# Side-chain replacements in a minibinder against a PaaX-like protein

The target was the transcriptional repressor PaaX-like central Cas2-like domain-containing protein from the Patescibacteria group.

Target sequence: MENKITKNIFSIIDQIMTAGQTIFSRRSLLSKLNEISELDSKGCRYVNQTIKRVQERKWIDMVERKGKIFYRVTPLGAKKVNEYKFKELKISSKKWDGWWRIIVFDIPETKRFGRDVLRDKLKYLGVYSLQKSVFICPFDCQEVIMTLADFYGISEYLEIFLARSIGRREREIRKHFGI

Starting minibinder: GDEEMLKQIKLMEEDIEKLRKAKTEKDAQRYMRSLLGHFSELRKLVFRHGLDNKDVKEKIKKVLGEASEVLEKYGPDSIPQVNAFYFFYFFLKN

Predicted starting complex, target first:
Amino acid sequence: MENKITKNIFSIIDQIMTAGQTIFSRRSLLSKLNEISELDSKGCRYVNQTIKRVQERKWIDMVERKGKIFYRVTPLGAKKVNEYKFKELKISSKKWDGWWRIIVFDIPETKRFGRDVLRDKLKYLGVYSLQKSVFICPFDCQEVIMTLADFYGISEYLEIFLARSIGRREREIRKHFGI
Amino acid sequence: GDEEMLKQIKLMEEDIEKLRKAKTEKDAQRYMRSLLGHFSELRKLVFRHGLDNKDVKEKIKKVLGEASEVLEKYGPDSIPQVNAFYFFYFFLKN
Repeated sequence: MENKITKNIFSIIDQIMTAGQTIFSRRSLLSKLNEISELDSKGCRYVNQTIKRVQERKWIDMVERKGKIFYRVTPLGAKKVNEYKFKELKISSKKWDGWWRIIVFDIPETKRFGRDVLRDKLKYLGVYSLQKSVFICPFDCQEVIMTLADFYGISEYLEIFLARSIGRREREIRKHFGI
Repeated sequence: GDEEMLKQIKLMEEDIEKLRKAKTEKDAQRYMRSLLGHFSELRKLVFRHGLDNKDVKEKIKKVLGEASEVLEKYGPDSIPQVNAFYFFYFFLKN
């Protein structure tokens, strides 16, 4: 429960920051958390404790406007939210649903570093390299891969297809993924 | 390639030094805008040309670390640029 609440708080702060806001009310944060979590009294206690901890660590500051209390994301907080966001770029499900994800790209030489970094990150995430520009994964990976492609500026050159079979190398590739 | 990246690193270093010596908030915000502008150019160059030169890569890591220190001092007037900065910062560390 505590780790889930902390994750949800960081996600909400990231959404606020992505929308261009740096200031938010305690009520706004609690409302969004309640939408996600169906908080009971124990959950509300954890939320209050987590907000207090985040404030004590100076990830957010308290600001007063016309007698009302608001919070502001600090630069240290922005750093921590982005550190968390980067760490959560992983393929979380290892349950195979019987579908292969085939990642295909044709990235121009003018974006060669983004292409090379995508290849390296796909290998780091455990995605199998069939060819230089063809990768295969049995797990649900589309959101992570598209997030990376957007960051590298190459998402328009990439396609992800679903397939039931991947040909003669399927036995080798199943062994790579332990399936 | 490398020469263009080294130029942006130098410009960032100059802005960081000005930020460390800034006496007014108006001057600090001006230097911060300049710093983040040069960071934006550096990021574009990295994704265009790559980071094959280890010396250039280490200079980039160093200047980003120094930039992080001054960014922590002056607050986030431009959250999208700060977010882009820190995501790139962690990209290079990982």

All structures and binding effects described here were inferred by computation, not observed in an experiment.

## Design 1: Y86->W and F87->V

The first design replaced two neighbours in the binder's helix 4, Y86->W and F87->V, and the predicted effect was negative. Y86 had rested against the target's K79 and N82, and F87 against the target's F86 and F151. With one ring enlarged and the other removed, the binder could no longer be placed reliably. Either replacement could have been responsible, and the starting design remained the current lead.

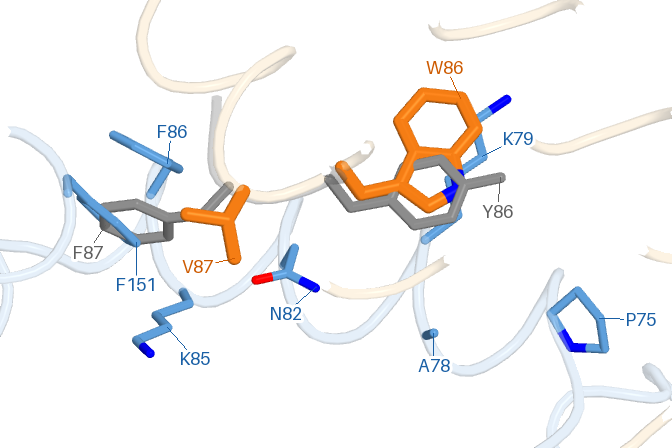
Y86->W and F87->V, with old side chains in gray, new ones in orange, and target residues including K79, N82, F86 and F151 in blue. Only one of the repeated predictions is pictured each time, with dashes for its possible hydrogen bonds; the description keeps to bonds found in a majority of the models.

## Design 2: L71->I

In helix 3, L71->I was predicted to improve binding. Leucine had only grazed the target's P75, and isoleucine, which is the same size but branches closer to the backbone, did likewise. The contacts therefore did not explain the gain. This design became the current lead.

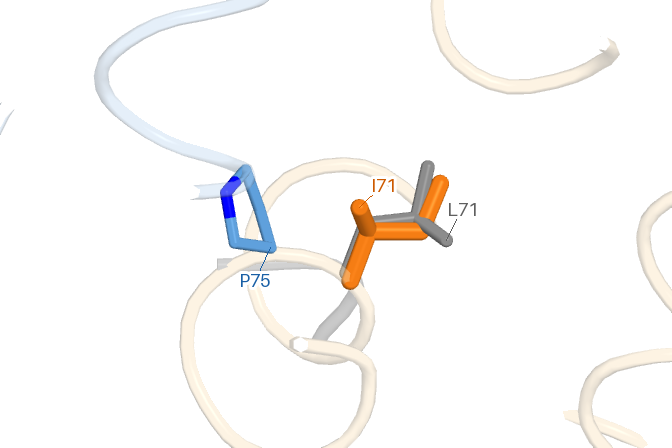
L71->I beside the target's P75.

## Design 3: F47->V and V82->A

Combining F47->V in helix 2 with V82->A in helix 4 was predicted to impair binding severely. F47 had nestled among the target's F113, F151 and Y152, whereas V82 had merely brushed the target's A78. The variant had no dependable binding position and was dropped. Losing a ring from that aromatic cluster seemed the likelier cause, though neither replacement was tested alone.

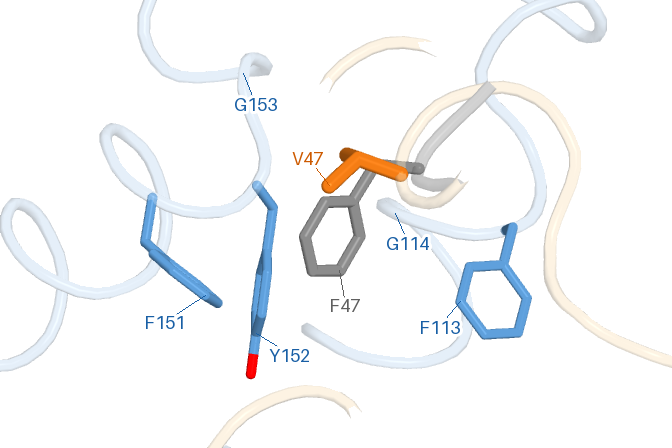
F47->V laid onto the earlier design's pose, near the target's F113, F151 and Y152.

## Design 4: S68->E and F88->N

The predicted effect of S68->E in helix 3 together with F88->N in helix 4 was strongly negative. S68 had been just within reach of the target's K79, and F88 had leaned on the target's F151. No convincing complex emerged afterwards, and neither replacement was kept. Small, polar asparagine may have been a poor substitute for a ring against F151, but the added charge at 68 could also have mattered.

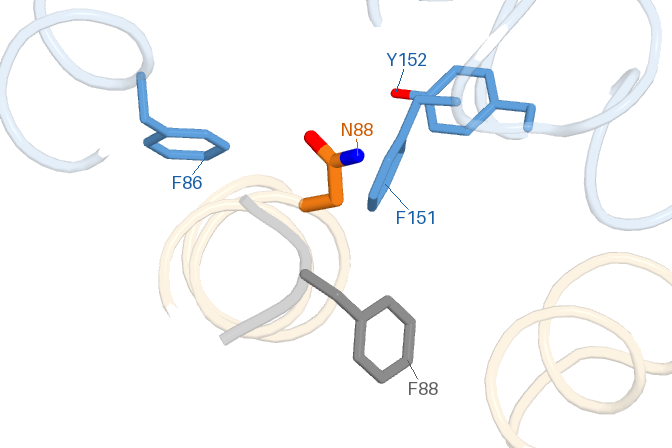
F88->N superimposed on the earlier design's pose, with the target's F86, F151 and Y152.

## Design 5: F90->Y

The helix 4 replacement F90->Y left predicted binding about the same. Tyrosine lay against the target's K79, N82, E83 and F86, just as phenylalanine had. The site apparently accepted the extra hydroxyl without rewarding it, and the current lead kept F90.

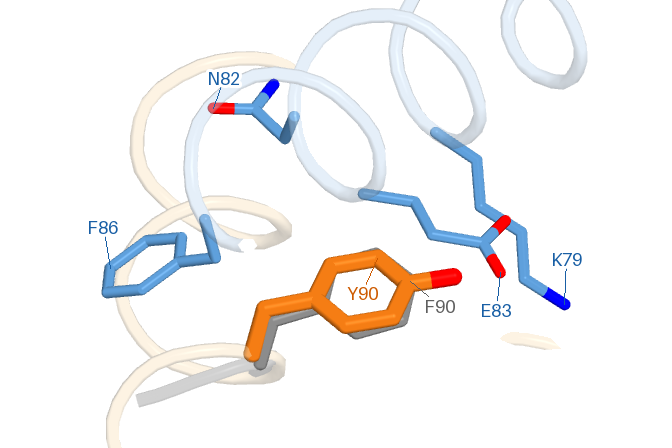
F90->Y among the target's K79, N82, E83 and F86.

## Design 6: F90->H

At the same position, F90->H was predicted to diminish binding sharply. Phenylalanine had fitted against the target's helix from K79 to F86, but with histidine the whole binder's placement became uncertain. Since tyrosine had been tolerated, the likely problem was that histidine's smaller, more polar ring covered this surface poorly. F90 stayed.

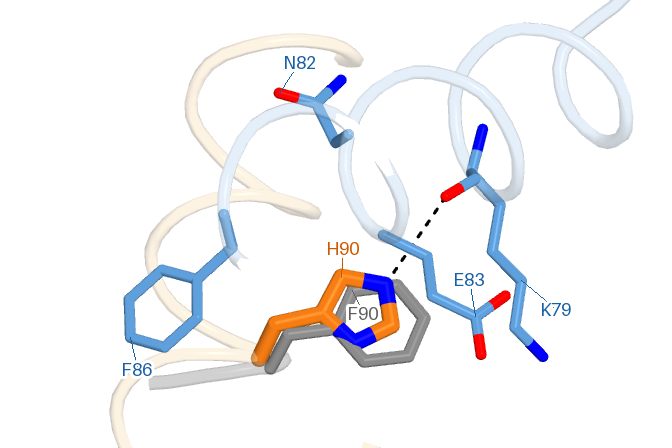
F90->H with the target's K79, N82, E83 and F86.

## Design 7: I71->W and P76->W

Two tryptophans came in together, I71->W in helix 3 and P76->W in the following loop, with a negative predicted effect. Both old residues had lightly touched the target's P75. W76 now pressed against that proline, while W71 held no consistent contact with the target. Bulk at either position might have outweighed the closer fit to P75, and the pair was discarded.

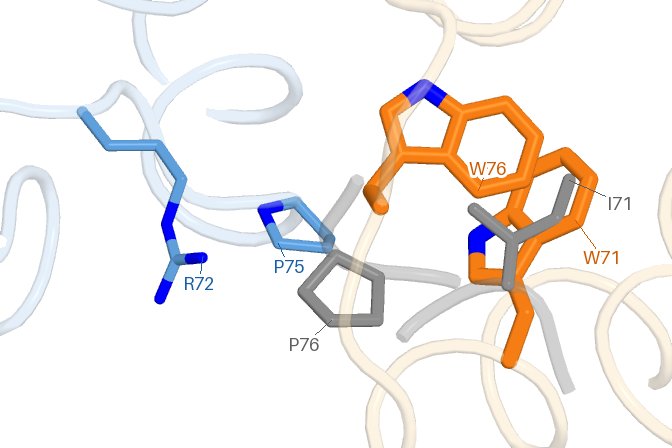
I71->W and P76->W near the target's R72 and P75.

## Design 8: D77->Y

The loop replacement D77->Y was roughly neutral for predicted binding. Aspartate had made glancing contact with the target's R72, and tyrosine settled on the target's P75 instead. A ring against proline may have roughly compensated for losing a negative charge near arginine. The current lead retained D77.

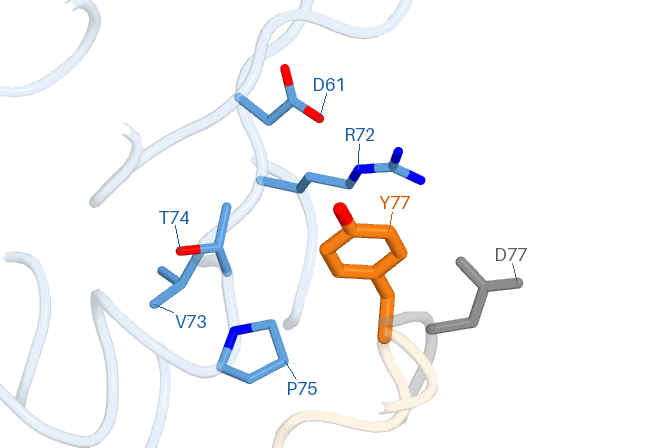
D77->Y beside the target's D61 and R72 through P75.

## Design 9: V46->R

V46->R, in helix 2, was predicted to impair binding greatly. Valine had sat against the target's F113, a compact hydrocarbon group on an aromatic ring. With arginine, no reliable bound arrangement was found. Its length and charge probably suited that nonpolar contact poorly, and the target's neighbouring R112 may have added repulsion. V46 was kept.

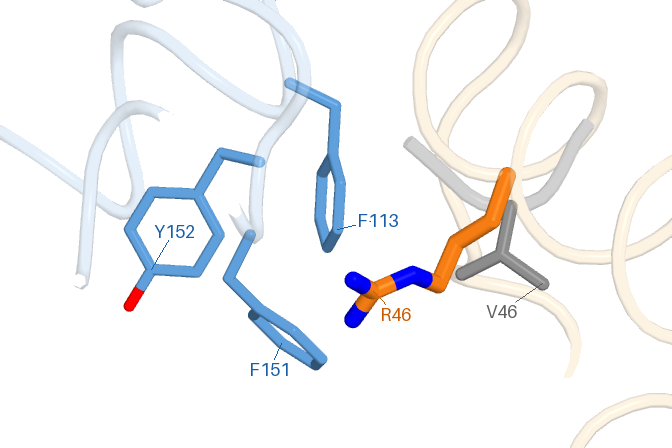
V46->R laid onto the earlier design's pose, facing the target's F113, F151 and Y152.

## Design 10: G50->M and Y89->W

Pairing G50->M, in the loop after helix 2, with Y89->W in helix 4 was predicted to diminish binding. Glycine had skimmed the target's F113, while methionine lay against the target's R112. Position 89 stayed at the fringe of the target's K79 with either ring. These contacts did not account for the decline, although the loop may have needed glycine's backbone freedom. Neither replacement was carried forward.

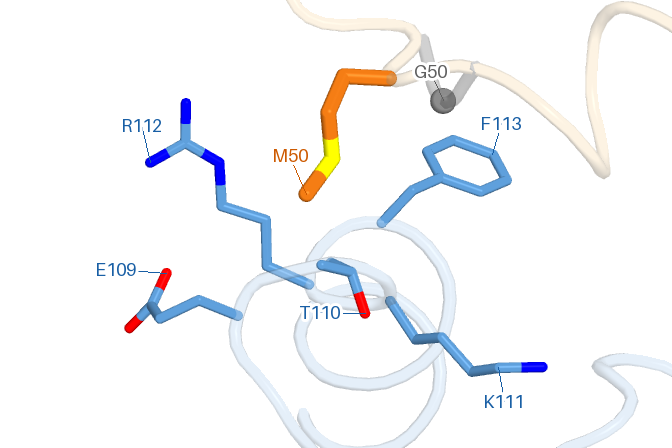
G50->M with the old binder laid onto the new pose, beside the target's E109 through F113.

## Design 11: F87->Q and F91->A

Two helix 4 replacements, F87->Q and F91->A, were together predicted to boost binding. F87 had contacted the target's K85, F86 and F151, of which glutamine kept only F151. F91 had reached the target's F86, V117, F151 and Y152, and alanine retained F86 and F151. Elsewhere, the binder's H49 gained a backbone hydrogen bond to the target's R112, and the binder's I79 came to rest on the target's T74.

Those distant gains suggested that trimming bulky rings let the binder seat itself better, though the benefit could not be assigned to either replacement alone. Both joined I71 in the current lead.

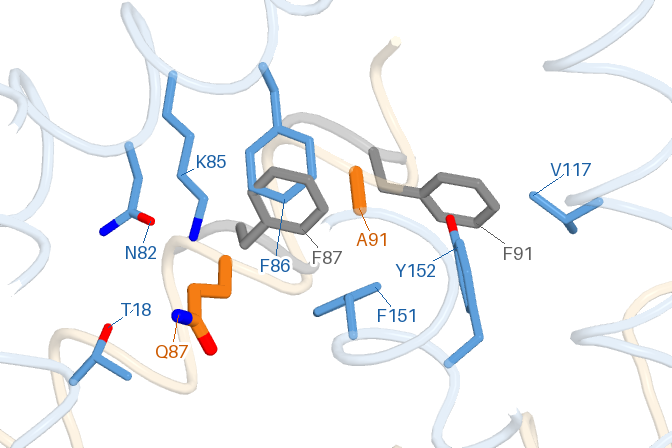
F87->Q and F91->A opposite the target's K85, F86, V117, F151 and Y152.

## Design 12: E72->K and P76->T

For E72->K in helix 3 plus P76->T in the adjoining loop, the predicted effect was strongly negative. The binder's E72 had lain along the target's K79 and formed a salt bridge with it, while P76 had only grazed the target's P75. The variant lacked a trustworthy docked position and was set aside. Turning an attractive charge pair into a repulsive one was a plausible cause, although threonine's share remained unknown.

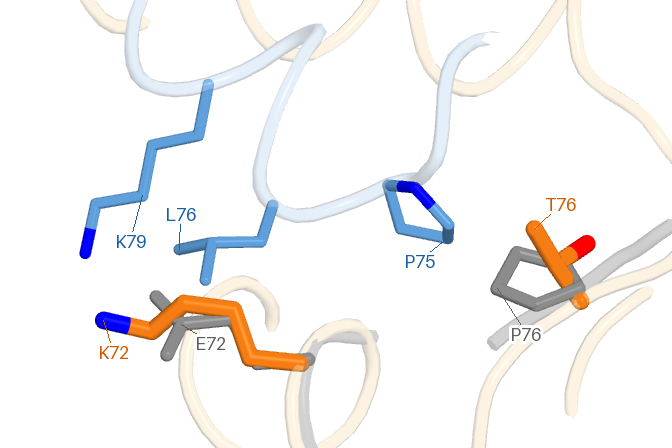
E72->K and P76->T overlaid on the earlier design's pose, near the target's P75, L76 and K79.

## Design 13: Q87->L and F90->L

Placing two leucines in helix 4, Q87->L and F90->L, was predicted to impair binding badly. Q87 had rested on the target's F151, and F90 on the target's K79, N82, E83 and F86. Afterwards the binder could not be positioned with confidence. The earlier histidine result pointed toward the loss of the F90 ring, but L87 could not be cleared of blame. The current lead stood.

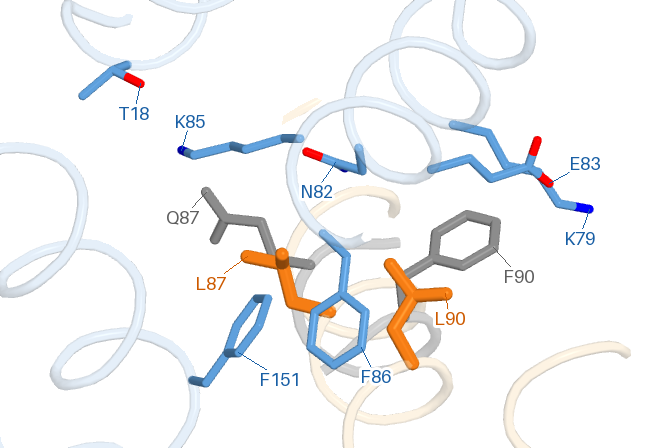
Q87->L and F90->L with target residues including K79, N82, E83, F86 and F151.

## Design 14: P76->M

On its own, the loop replacement P76->M had a positive predicted effect. Where proline had scarcely reached the target's P75, methionine spread across the target's D61, R72, T74 and P75. The binder's Y86 also gained contact with the target's A78. A long, flexible side chain probably suited this patch because it could follow the surface from the target's helix onto its strands. M76 became part of the current lead.

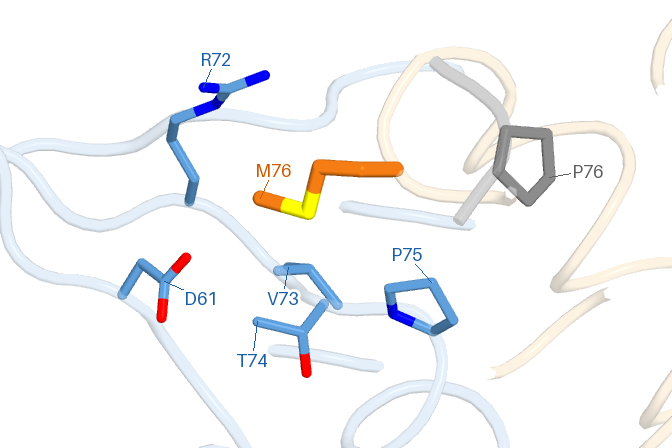
P76->M against the target's D61, R72, V73, T74 and P75.

## Design 15: I71->F

Predicted binding hardly moved with I71->F in helix 3. Like isoleucine, phenylalanine only brushed the target's P75, and the binder's M76 lost its own contact with that proline. The larger side chain seemed to offer nothing extra at this edge of the interface, so I71 remained.

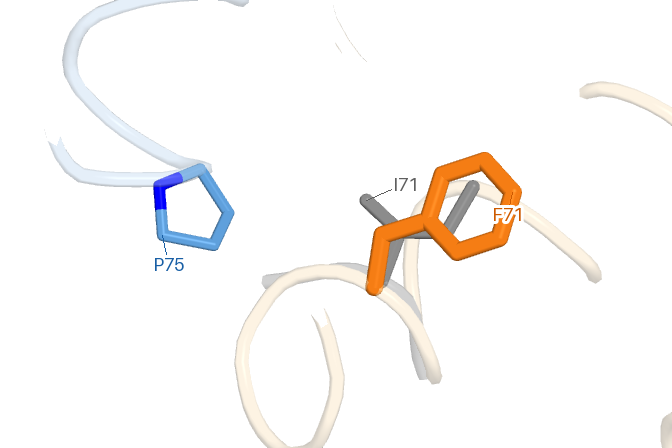
I71->F next to the target's P75.

## Design 16: N83->S

The predicted effect of N83->S in helix 4 was neutral. Serine preserved asparagine's contact with the target's M17 and its hydrogen bond to the target's N82, and added a backbone hydrogen bond to the latter. Meanwhile, the binder's P80 met the target's G20, and the binder's Y86 slipped off the target's A78. Either small polar residue appeared able to do the job, and N83 was retained.

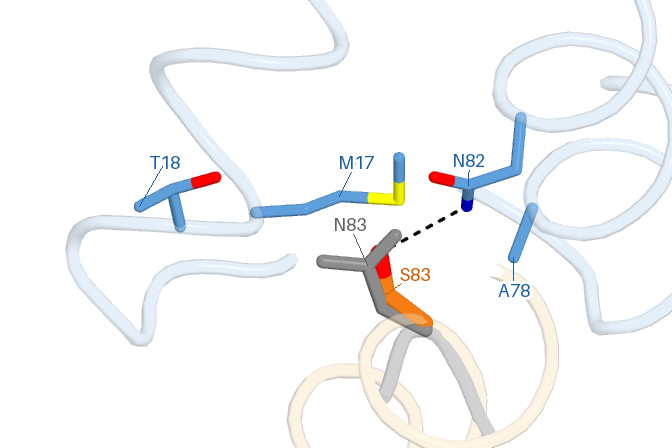
N83->S near the target's M17, T18, A78 and N82.

## Design 17: F90->Y

F90->Y returned, now in a binder carrying M76, Q87 and A91, and made no appreciable difference to predicted binding. Both rings again lay against the target's K79, N82, E83 and F86. Tolerance for the hydroxyl had thus survived the nearby changes in helix 4. The current lead still kept phenylalanine.

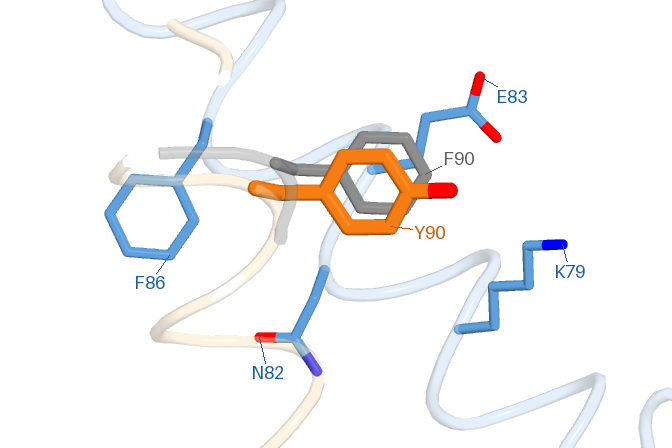
F90->Y alongside the target's K79, N82, E83 and F86.

## Design 18: Q87->I

With Q87->I in helix 4, predicted binding was essentially unchanged. Glutamine had leaned on the target's F151, whereas isoleucine leaned on the target's F86. This even trade suggested that glutamine's polar amide was not essential here. Q87 stayed in place.

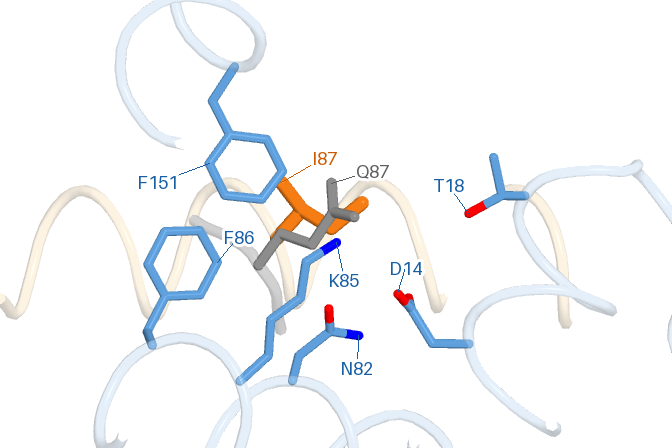
Q87->I amid target residues including T18, K85, F86 and F151.

## The final design

Design 14 was the best overall, carrying L71->I, P76->M, F87->Q and F91->A. Together these replacements were predicted to improve binding greatly over the start, and the interface was modelled with confidence.

Final sequence: GDEEMLKQIKLMEEDIEKLRKAKTEKDAQRYMRSLLGHFSELRKLVFRHGLDNKDVKEKIKKVLGEASEVIEKYGMDSIPQVNAFYQFYFALKN

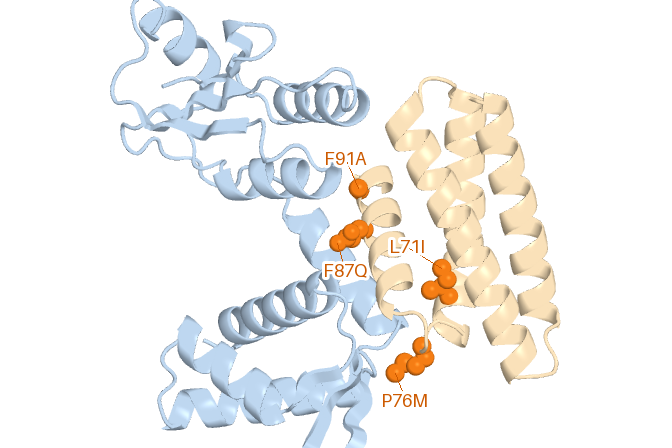
The whole final complex, with the target in pale blue, the binder in pale orange, and side chains that differ from the start as orange spheres.

## What this target wants from a binder

The predictions favored an interface built around the binder's helix 4. Position 90 called for a six-membered aromatic ring, phenylalanine or tyrosine, against the target's K79, N82, E83 and F86, with the binder's Y86 on the same target helix. Position 83 suited a small polar residue that could hydrogen bond to the target's N82. Facing the target's F86 and F151, glutamine or isoleucine at 87 with alanine at 91 fared better than two phenylalanines.

On one flank, the favored design held nonpolar V46 and F47 against the target's F113. On the other, it laid flexible M76 across the target's D61, R72, T74 and P75, with the binder's I79 packed close by. Its acidic E72 and D77 formed salt bridges with the target's K79 and R72 respectively, though D77 had been replaceable in an earlier design. At the peripheral position 71, isoleucine was preferred to leucine, and phenylalanine did about as well as isoleucine.

The clearest things to avoid in the predictions were arginine at 46 and histidine at 90. Paired replacements also argued, less conclusively, against removing the ring at 47, 88 or 90, reversing the charge at 72, or adding tryptophan at 71, 76, 86 or 89.